# Reading a minibinder interface on an SRPBCC family protein

The target is an SRPBCC family protein from Rhodobacterales.

Target sequence: MRKIGYAAEMQIEKSYRLPFARQRVFTAWVSSETVVAPAIRMFVEPWVGGAYHLFMDDTDAPSMAGTFLEVSEHQSLRYTWEWFGDGHVSEVAVQFTDDGEGTLISLSHGGFHSVESYQAHDLGWDSYVRGVTNILKRQAPK

Starting minibinder: RRSERERERQRALPLLKLMEFIAKDRGDEEVKEVLKNILSSLAEKFPDDDEVQKEIAKILEKINQ

The predicted pose of the binder on its target:
Amino acid sequence: MRKIGYAAEMQIEKSYRLPFARQRVFTAWVSSETVVAPAIRMFVEPWVGGAYHLFMDDTDAPSMAGTFLEVSEHQSLRYTWEWFGDGHVSEVAVQFTDDGEGTLISLSHGGFHSVESYQAHDLGWDSYVRGVTNILKRQAPK
Amino acid sequence: RRSERERERQRALPLLKLMEFIAKDRGDEEVKEVLKNILSSLAEKFPDDDEVQKEIAKILEKINQ
């Protein structure tokens, strides 16, 4: 077994095809208005050093928090991600490319410190993307 | 330390909210097994926390629907 298996074993690599223009998908991903259950509120500052905060309750503390490391408008994102206050920071990288008239999302998420967090996020990404899809369908543009 | 325990609890509650949502959204057996593993780990970390234990029981009930 090669030495590269440790980090790769807790690395989420996923692709999603959405039937919306790349600009719409990117904008939704970084919009404070894109609130996907179980979140009830978002606070998003889509620039390097900006906050990416997700709230699952009415308190002023986010439930999950991140900081943008790279923002290439309509093309790619990279940001830190952690359950707020736990000090175990992971990294998310997302690429948005054209898929005909739609979008191919290529998502990478690694740096997990526990199998439980890895498993929860692996399941959570599918639900999150489904939620974004439903929001974009409801907006019904073009 | 007191603040460390509160940080662990603050992490556990949103994780439980996510697990509850996934349990409602997904019904396949592989997902159910992953959810049960995560819930078991949380139950061991907070054995005396009535709120956490109640939420775990609620989610397990939904998984078995």

Every structure here is a computer model, and every effect on binding is calculated rather than measured.

## Helix 2 and the helical face of the target

What does V34E/I38V, in the binder's second helix, do to binding?

Prediction: Binding is about the same, so the starting design remains the baseline. Glu34 keeps the contact with target Leu123 but gives up Gln119. The smaller Val38 still reaches target Gln119 and trades Ala120 for Glu116, which may preserve enough packing.

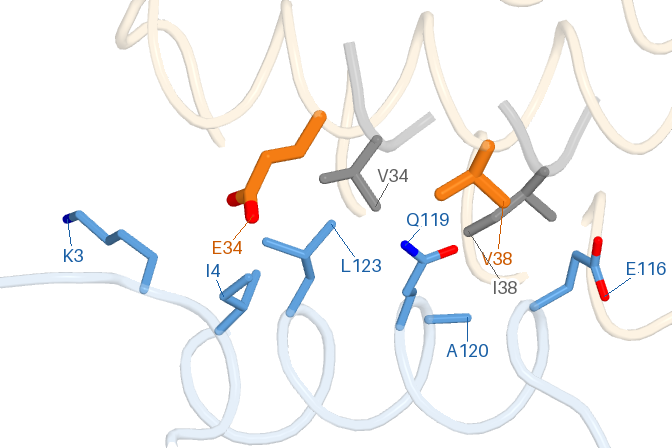
V34E/I38V near target Glu116, Gln119, Ala120 and Leu123, with old side chains gray, new ones orange and target residues blue. Dashes in these pictures mark polar contacts in a single prediction; only those that persist from model to model count as bonds in the text.

## Helix 1 beside target Trp83

How does L15D/F21Q, which makes two hydrophobic positions in helix 1 polar, fare?

Prediction: The mutant is predicted to bind more tightly and becomes the baseline. Leu15 simply rested against target Trp83, whereas Asp15 hydrogen-bonds to Trp83 and Ser117. Gln21 keeps the contacts of Phe21 with target Ala37 and Pro38 but loses Ser127. The new bonds plausibly outweigh the loss of binder Asp25's salt bridge to target Arg130, although neither mutation is tested alone.

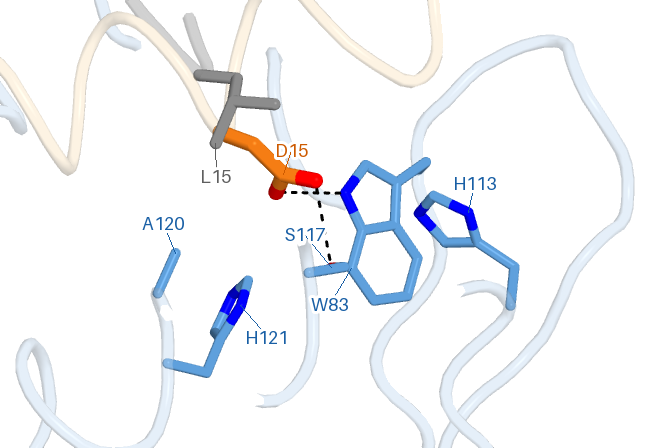
L15D among target Trp83, Ser117 and His121.

## Contacts with target Ser127 and Glu116

What follows from D25H/I38M, one mutation in each helix?

Prediction: By the model, this mutant is far less likely to bind, and the baseline stands. Asp25 only grazed target Ser127, while Ile38 lay against Glu116 and Gln119. No reliable complex emerges, so there are no new contacts to interpret. A flexible methionine may fit less well than branched isoleucine, but His25 could also be responsible.

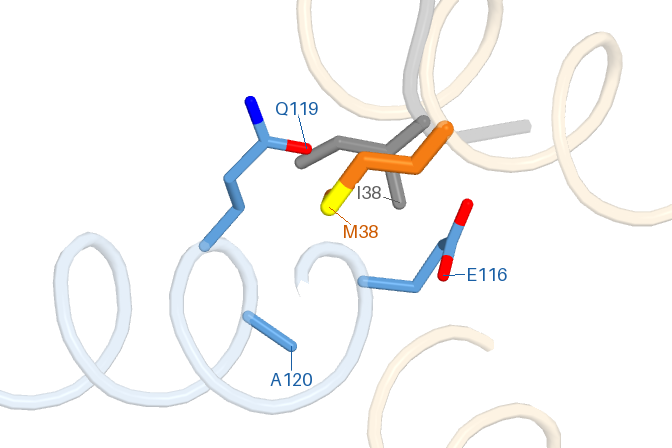
I38M beside target Glu116, Gln119 and Ala120.

What about S41L/L42P, further along helix 2?

Prediction: Binding is much less likely, with no dependable docking arrangement, and the mutant is dropped. Ser41 hydrogen-bonded to target Glu116, and Leu42 leaned on the same residue. A leucine side chain cannot supply that bond, and proline tends to disrupt helices, so either mutation could undo this contact.

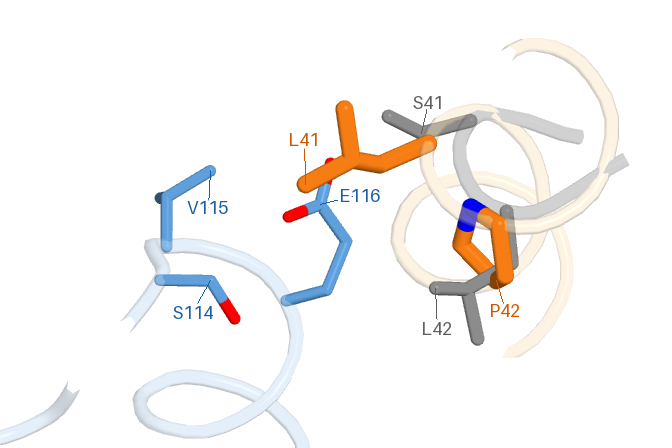
S41L/L42P, overlaid on the baseline's pose, near target Ser114, Val115 and Glu116.

## Around target Met56 and the Asp86 loop

How does binding respond to P14G in helix 1 together with V34K in helix 2?

Prediction: P14G/V34K is expected to bind more tightly and is the new baseline. Pro14 touched target Met56, Ser63 and Trp83, while Gly14 merely brushes Trp83. Lys34 meets target Leu123 as valine did. Binder Arg7 and Gln10 gain contact with the target's Asp86 loop, though Arg11 loses its salt bridge there. Removing proline may let helix 1 settle differently, but the contacts do not clearly explain the gain.

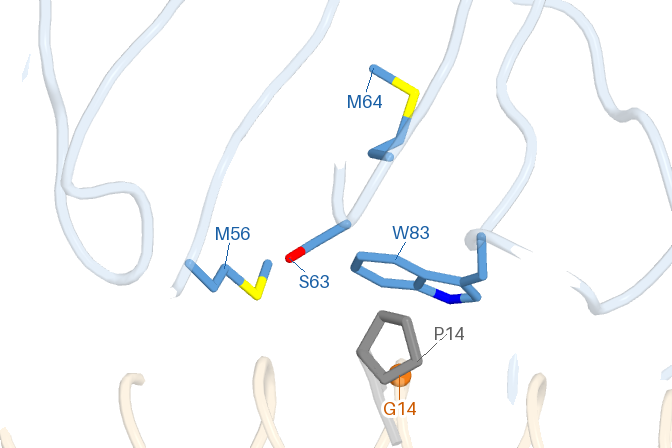
P14G facing target Met56, Ser63 and Trp83.

What is the effect of K17E/S41N, in helices 1 and 2?

Prediction: The mutant is predicted to bind more weakly and is not kept. Glu17 touches target Met56 just as Lys17 did. Asn41 stays beside target Glu116 but lacks serine's hydrogen bond, and binder Arg7 and Gln10 leave the Asp86 loop. These losses seem to outweigh a restored salt bridge between binder Asp25 and target Arg130.

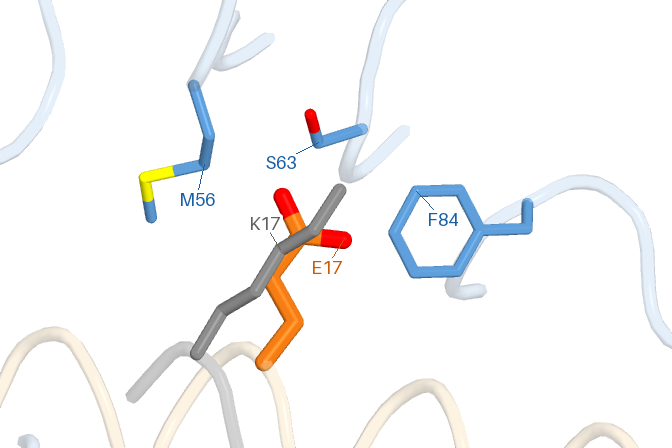
K17E near target Met56, Ser63 and Phe84.

## The target helix from Glu116 to Arg130

What happens with R26Y/L42F, which puts aromatic rings in the binder's connecting loop and helix 2?

Prediction: Modelled binding is far weaker, so the baseline holds. Arg26 sat near the like-charged target Arg130. Tyr26 instead touches Asp126, Ser127 and Arg130 and hydrogen-bonds to the Asp126 backbone. Phe42 meets target Glu116 as leucine did. These contacts look favorable, but binder Gln10 loses the Asp86 loop and Leu18 loses target Ala120. The bulky rings may disturb the overall fit.

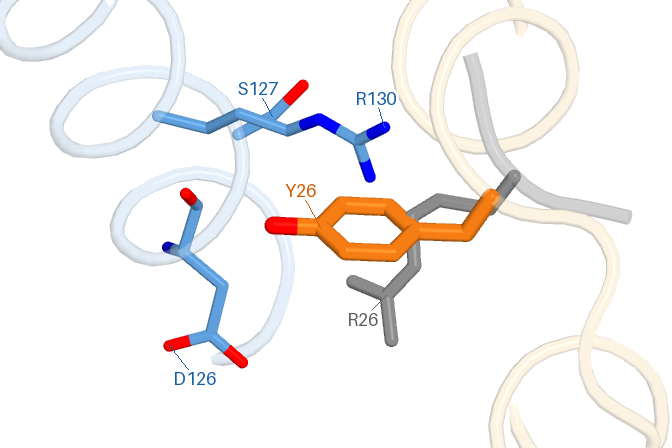
R26Y alongside target Asp126, Ser127 and Arg130.

## The patches around target His88 and Gln119

How does R11Q/I38E, with one mutation in each helix, compare with the baseline?

Prediction: It is predicted to bind more weakly and is set aside. Arg11 lay against target Asp86 and His88, whereas Gln11 hydrogen-bonds to Ser117 instead. Glu38 keeps isoleucine's neighbors, target Glu116 and Gln119, but brings a negative charge close to Glu116. Both this repulsion and the lost loop contacts could contribute.

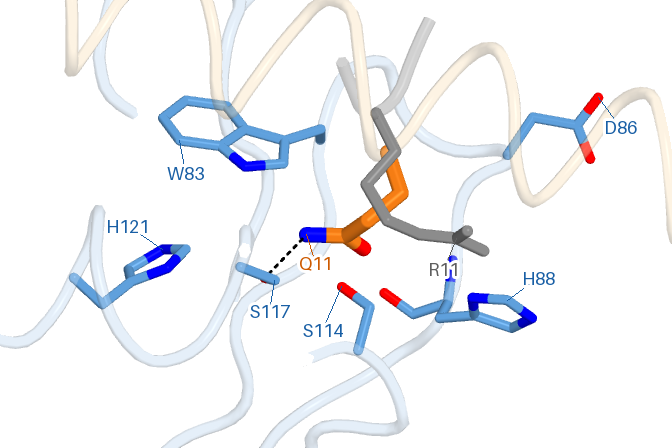
R11Q among target Trp83, Asp86, His88 and Ser117.

What if the mutant is R11Q/D15A, both in helix 1?

Prediction: This pair is computed to bind far more weakly, leaving the baseline unchanged. Gln11 gives up target Asp86 and His88 and only skims His113, Ser114 and Ser117. Ala15 cannot make aspartate's hydrogen bonds to target Trp83 and Ser117, and the binder shifts position. The drop exceeds that of R11Q/I38E, which suggests that Asp15 is an anchor.

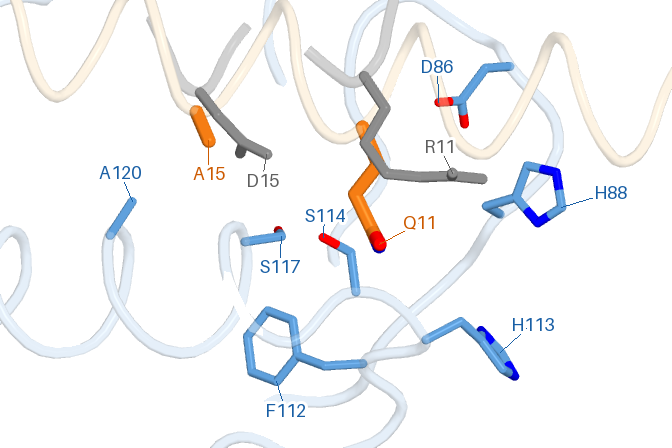
R11Q/D15A near target Asp86, His88, His113 and Ser117.

What does R7L/I38Q, early in helix 1 and within helix 2, do?

Prediction: The model makes binding much less likely, and the mutant is discarded. Arg7 rested on the acidic target Asp86, which Leu7 hardly reaches. Gln38 hydrogen-bonds to the backbone of target Gln119 but loses isoleucine's contact with Glu116. Binder Gln10 also leaves the Asp86 loop. New polar bonds apparently do not make up for the lost packing.

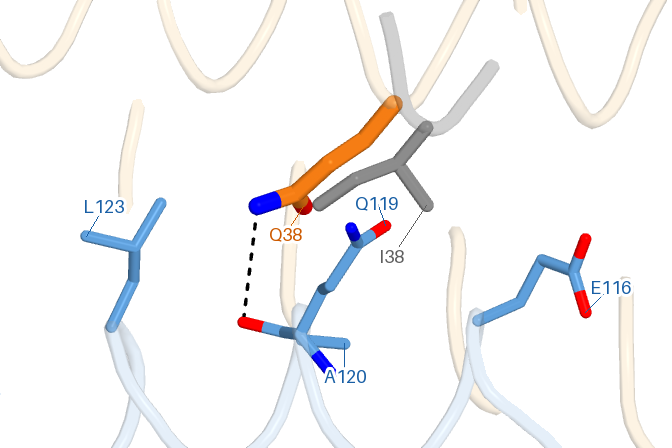
I38Q beside target Glu116, Gln119, Ala120 and Leu123.

How does Q10I/R11T, at adjacent positions in helix 1, turn out?

Prediction: It is predicted to bind more tightly and takes over as the baseline. Ile10 retains glutamine's contact with target Asp86 but not Gly85. Where Arg11 only touched target Asp86 and His88, Thr11 hydrogen-bonds to both and nestles against Trp83. A short side chain carrying a hydroxyl and a methyl group seems well matched to this mixed polar and aromatic site.

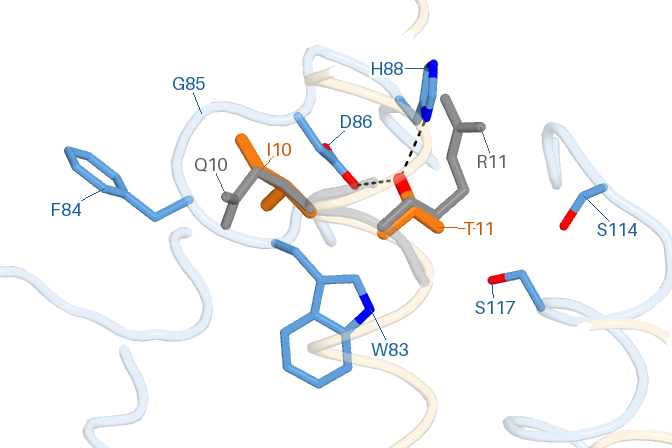
Q10I/R11T near target Trp83, Gly85, Asp86 and His88.

What is the result of T11A/L42D, in helices 1 and 2?

Prediction: Much weaker binding is expected, and the baseline stays. Ala11 loses threonine's hydrogen bonds and Trp83 contact, scarcely reaching target Asp86. Binder Asp15 also loses its bond to Trp83. Asp42 replaces leucine's neutral contact with a like charge beside target Glu116. Either site could account for the drop.

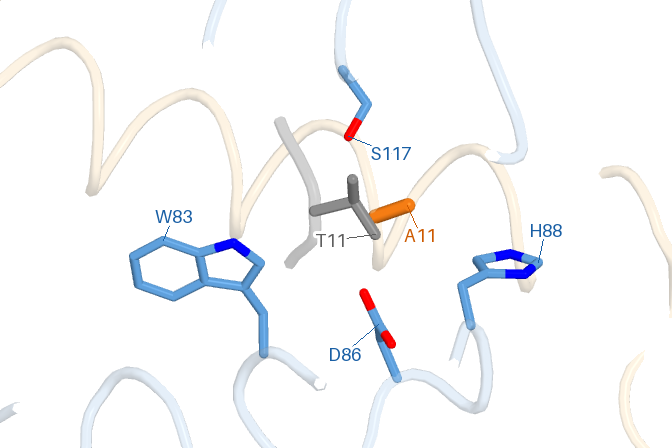
T11A among target Trp83, Asp86, His88 and Ser117.

## The rim of the interface

Does R2L/K17A, in the binder's N-terminal tail and helix 1, change binding?

Prediction: Modelled binding is essentially unchanged, and neither mutation is carried forward. Position 2 only brushes target Gly85, whether arginine or leucine. Ala17 gives up most of lysine's contact with target Met56, so that contact appears to contribute little.

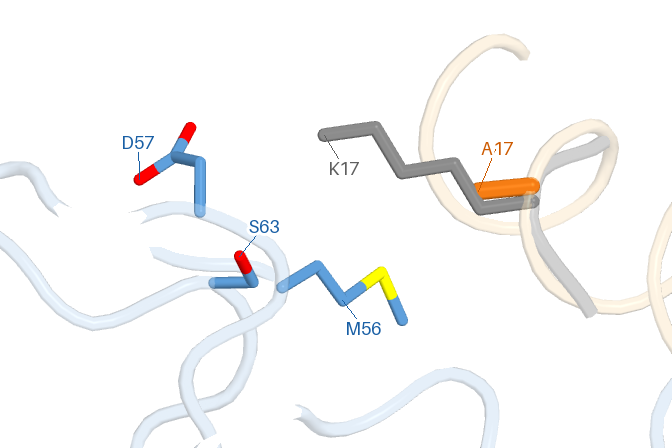
K17A near target Met56, Asp57 and Ser63.

What about R2L/R26D, which includes a charge reversal in the connecting loop?

Prediction: The mutant is about as likely to bind as the baseline, which is retained. Leu2 again hardly meets target Gly85. Asp26 turns arginine's like-charge encounter with target Arg130 into a salt bridge. Such a bridge may be worth little at the edge of an interface, where water competes for both charges.

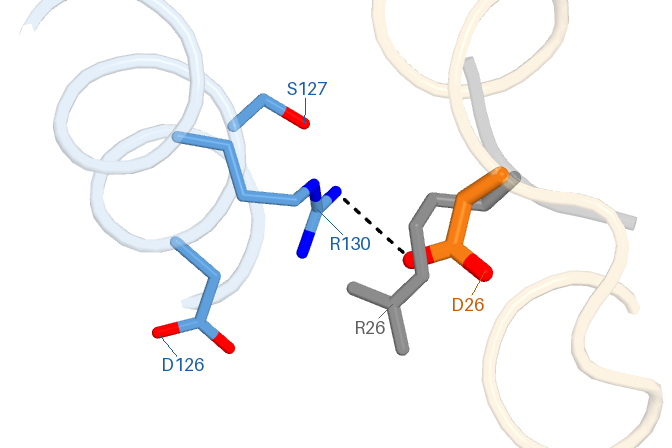
R26D beside target Asp126, Ser127 and Arg130.

How does R2Q/I10N, in the tail and helix 1, affect the complex?

Prediction: Computed binding stays about level, and the baseline is kept. Gln2 is as marginal to target Gly85 as arginine was. Asn10 keeps isoleucine's contact with target Asp86 and adds a hydrogen bond to the Gly85 backbone, without evident benefit. This hints that Thr11, more than Ile10, drove the gain from Q10I/R11T.

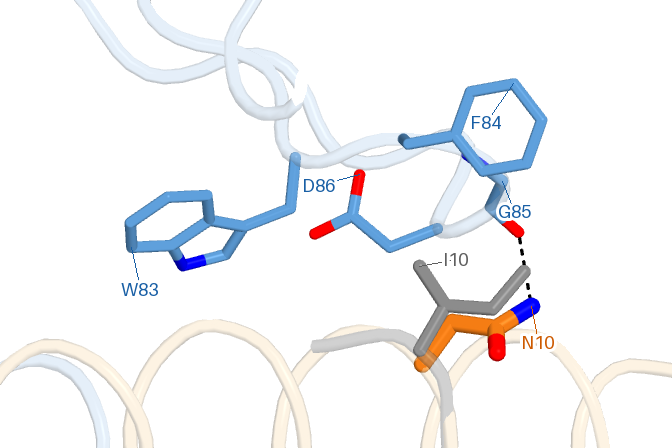
I10N next to target Phe84, Gly85 and Asp86.

What comes of I10M/I22S, both in helix 1?

Prediction: The model finds no appreciable difference, so the baseline remains. Met10 touches target Phe84 in place of Asp86. Ser22 gives up most of isoleucine's packing with target Leu123 and Gly124. Binder Val31 now meets Leu123 and Arg26 forms a salt bridge with target Asp126, which may compensate.

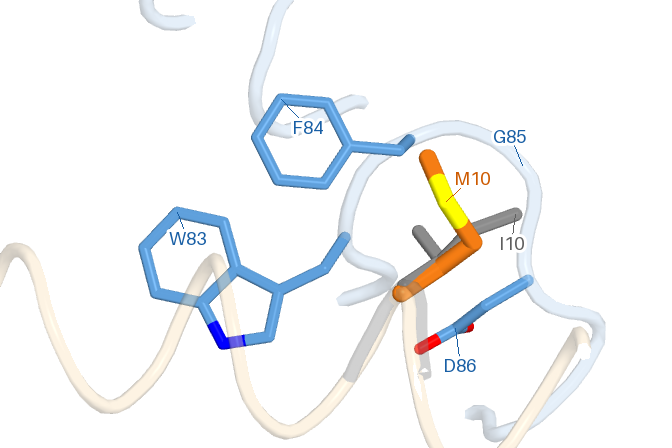
I10M near target Trp83, Phe84 and Asp86.

## What the target wants from a binder

The best design carries Q10I/R11T/P14G/L15D/F21Q/V34K. It is predicted to bind far more tightly than the starting design, with a confidently modelled interface.

Final sequence: RRSERERERITALGDLKLMEQIAKDRGDEEVKEKLKNILSSLAEKFPDDDEVQKEIAKILEKINQ

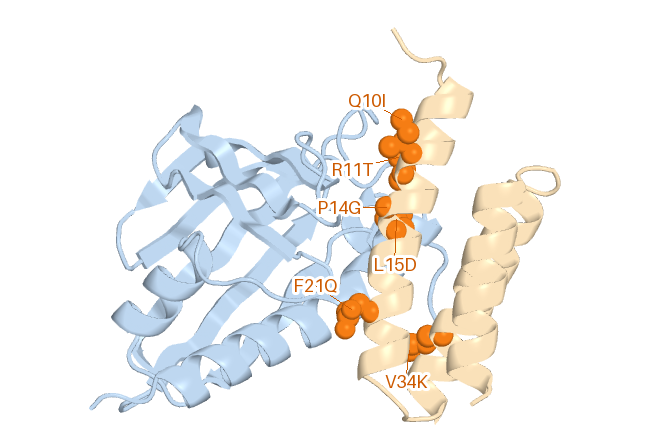
The final complex, with the target pale blue, the binder pale orange and side chains that differ from the start as orange spheres.

The predictions favor short, polar anchors on helix 1. Binder Thr11 hydrogen-bonds to target Asp86 and His88, and Asp15 to target Trp83, Ser117 and His121. Nearby, binder Leu18 supplies hydrophobic contact with target Trp83 and His121, and Arg7 lies against Asp86. Mutants with glutamine or alanine at position 11, alanine at 15 or leucine at 7 all fare worse in the model.

On helix 2, the predictions favor a branched hydrophobic residue at 38, serine at 41 and leucine at 42, all gathered around target Glu116, which also forms a salt bridge with binder Lys45. They argue against acidic residues at 38 or 42, longer side chains at 38 or 41, and proline or phenylalanine at 42.

Binder positions 2, 10, 17 and 22 appear more tolerant, and an extra salt bridge to target Arg130 brings no clear predicted gain. Because every mutant changes two residues, these preferences for single positions remain inferences.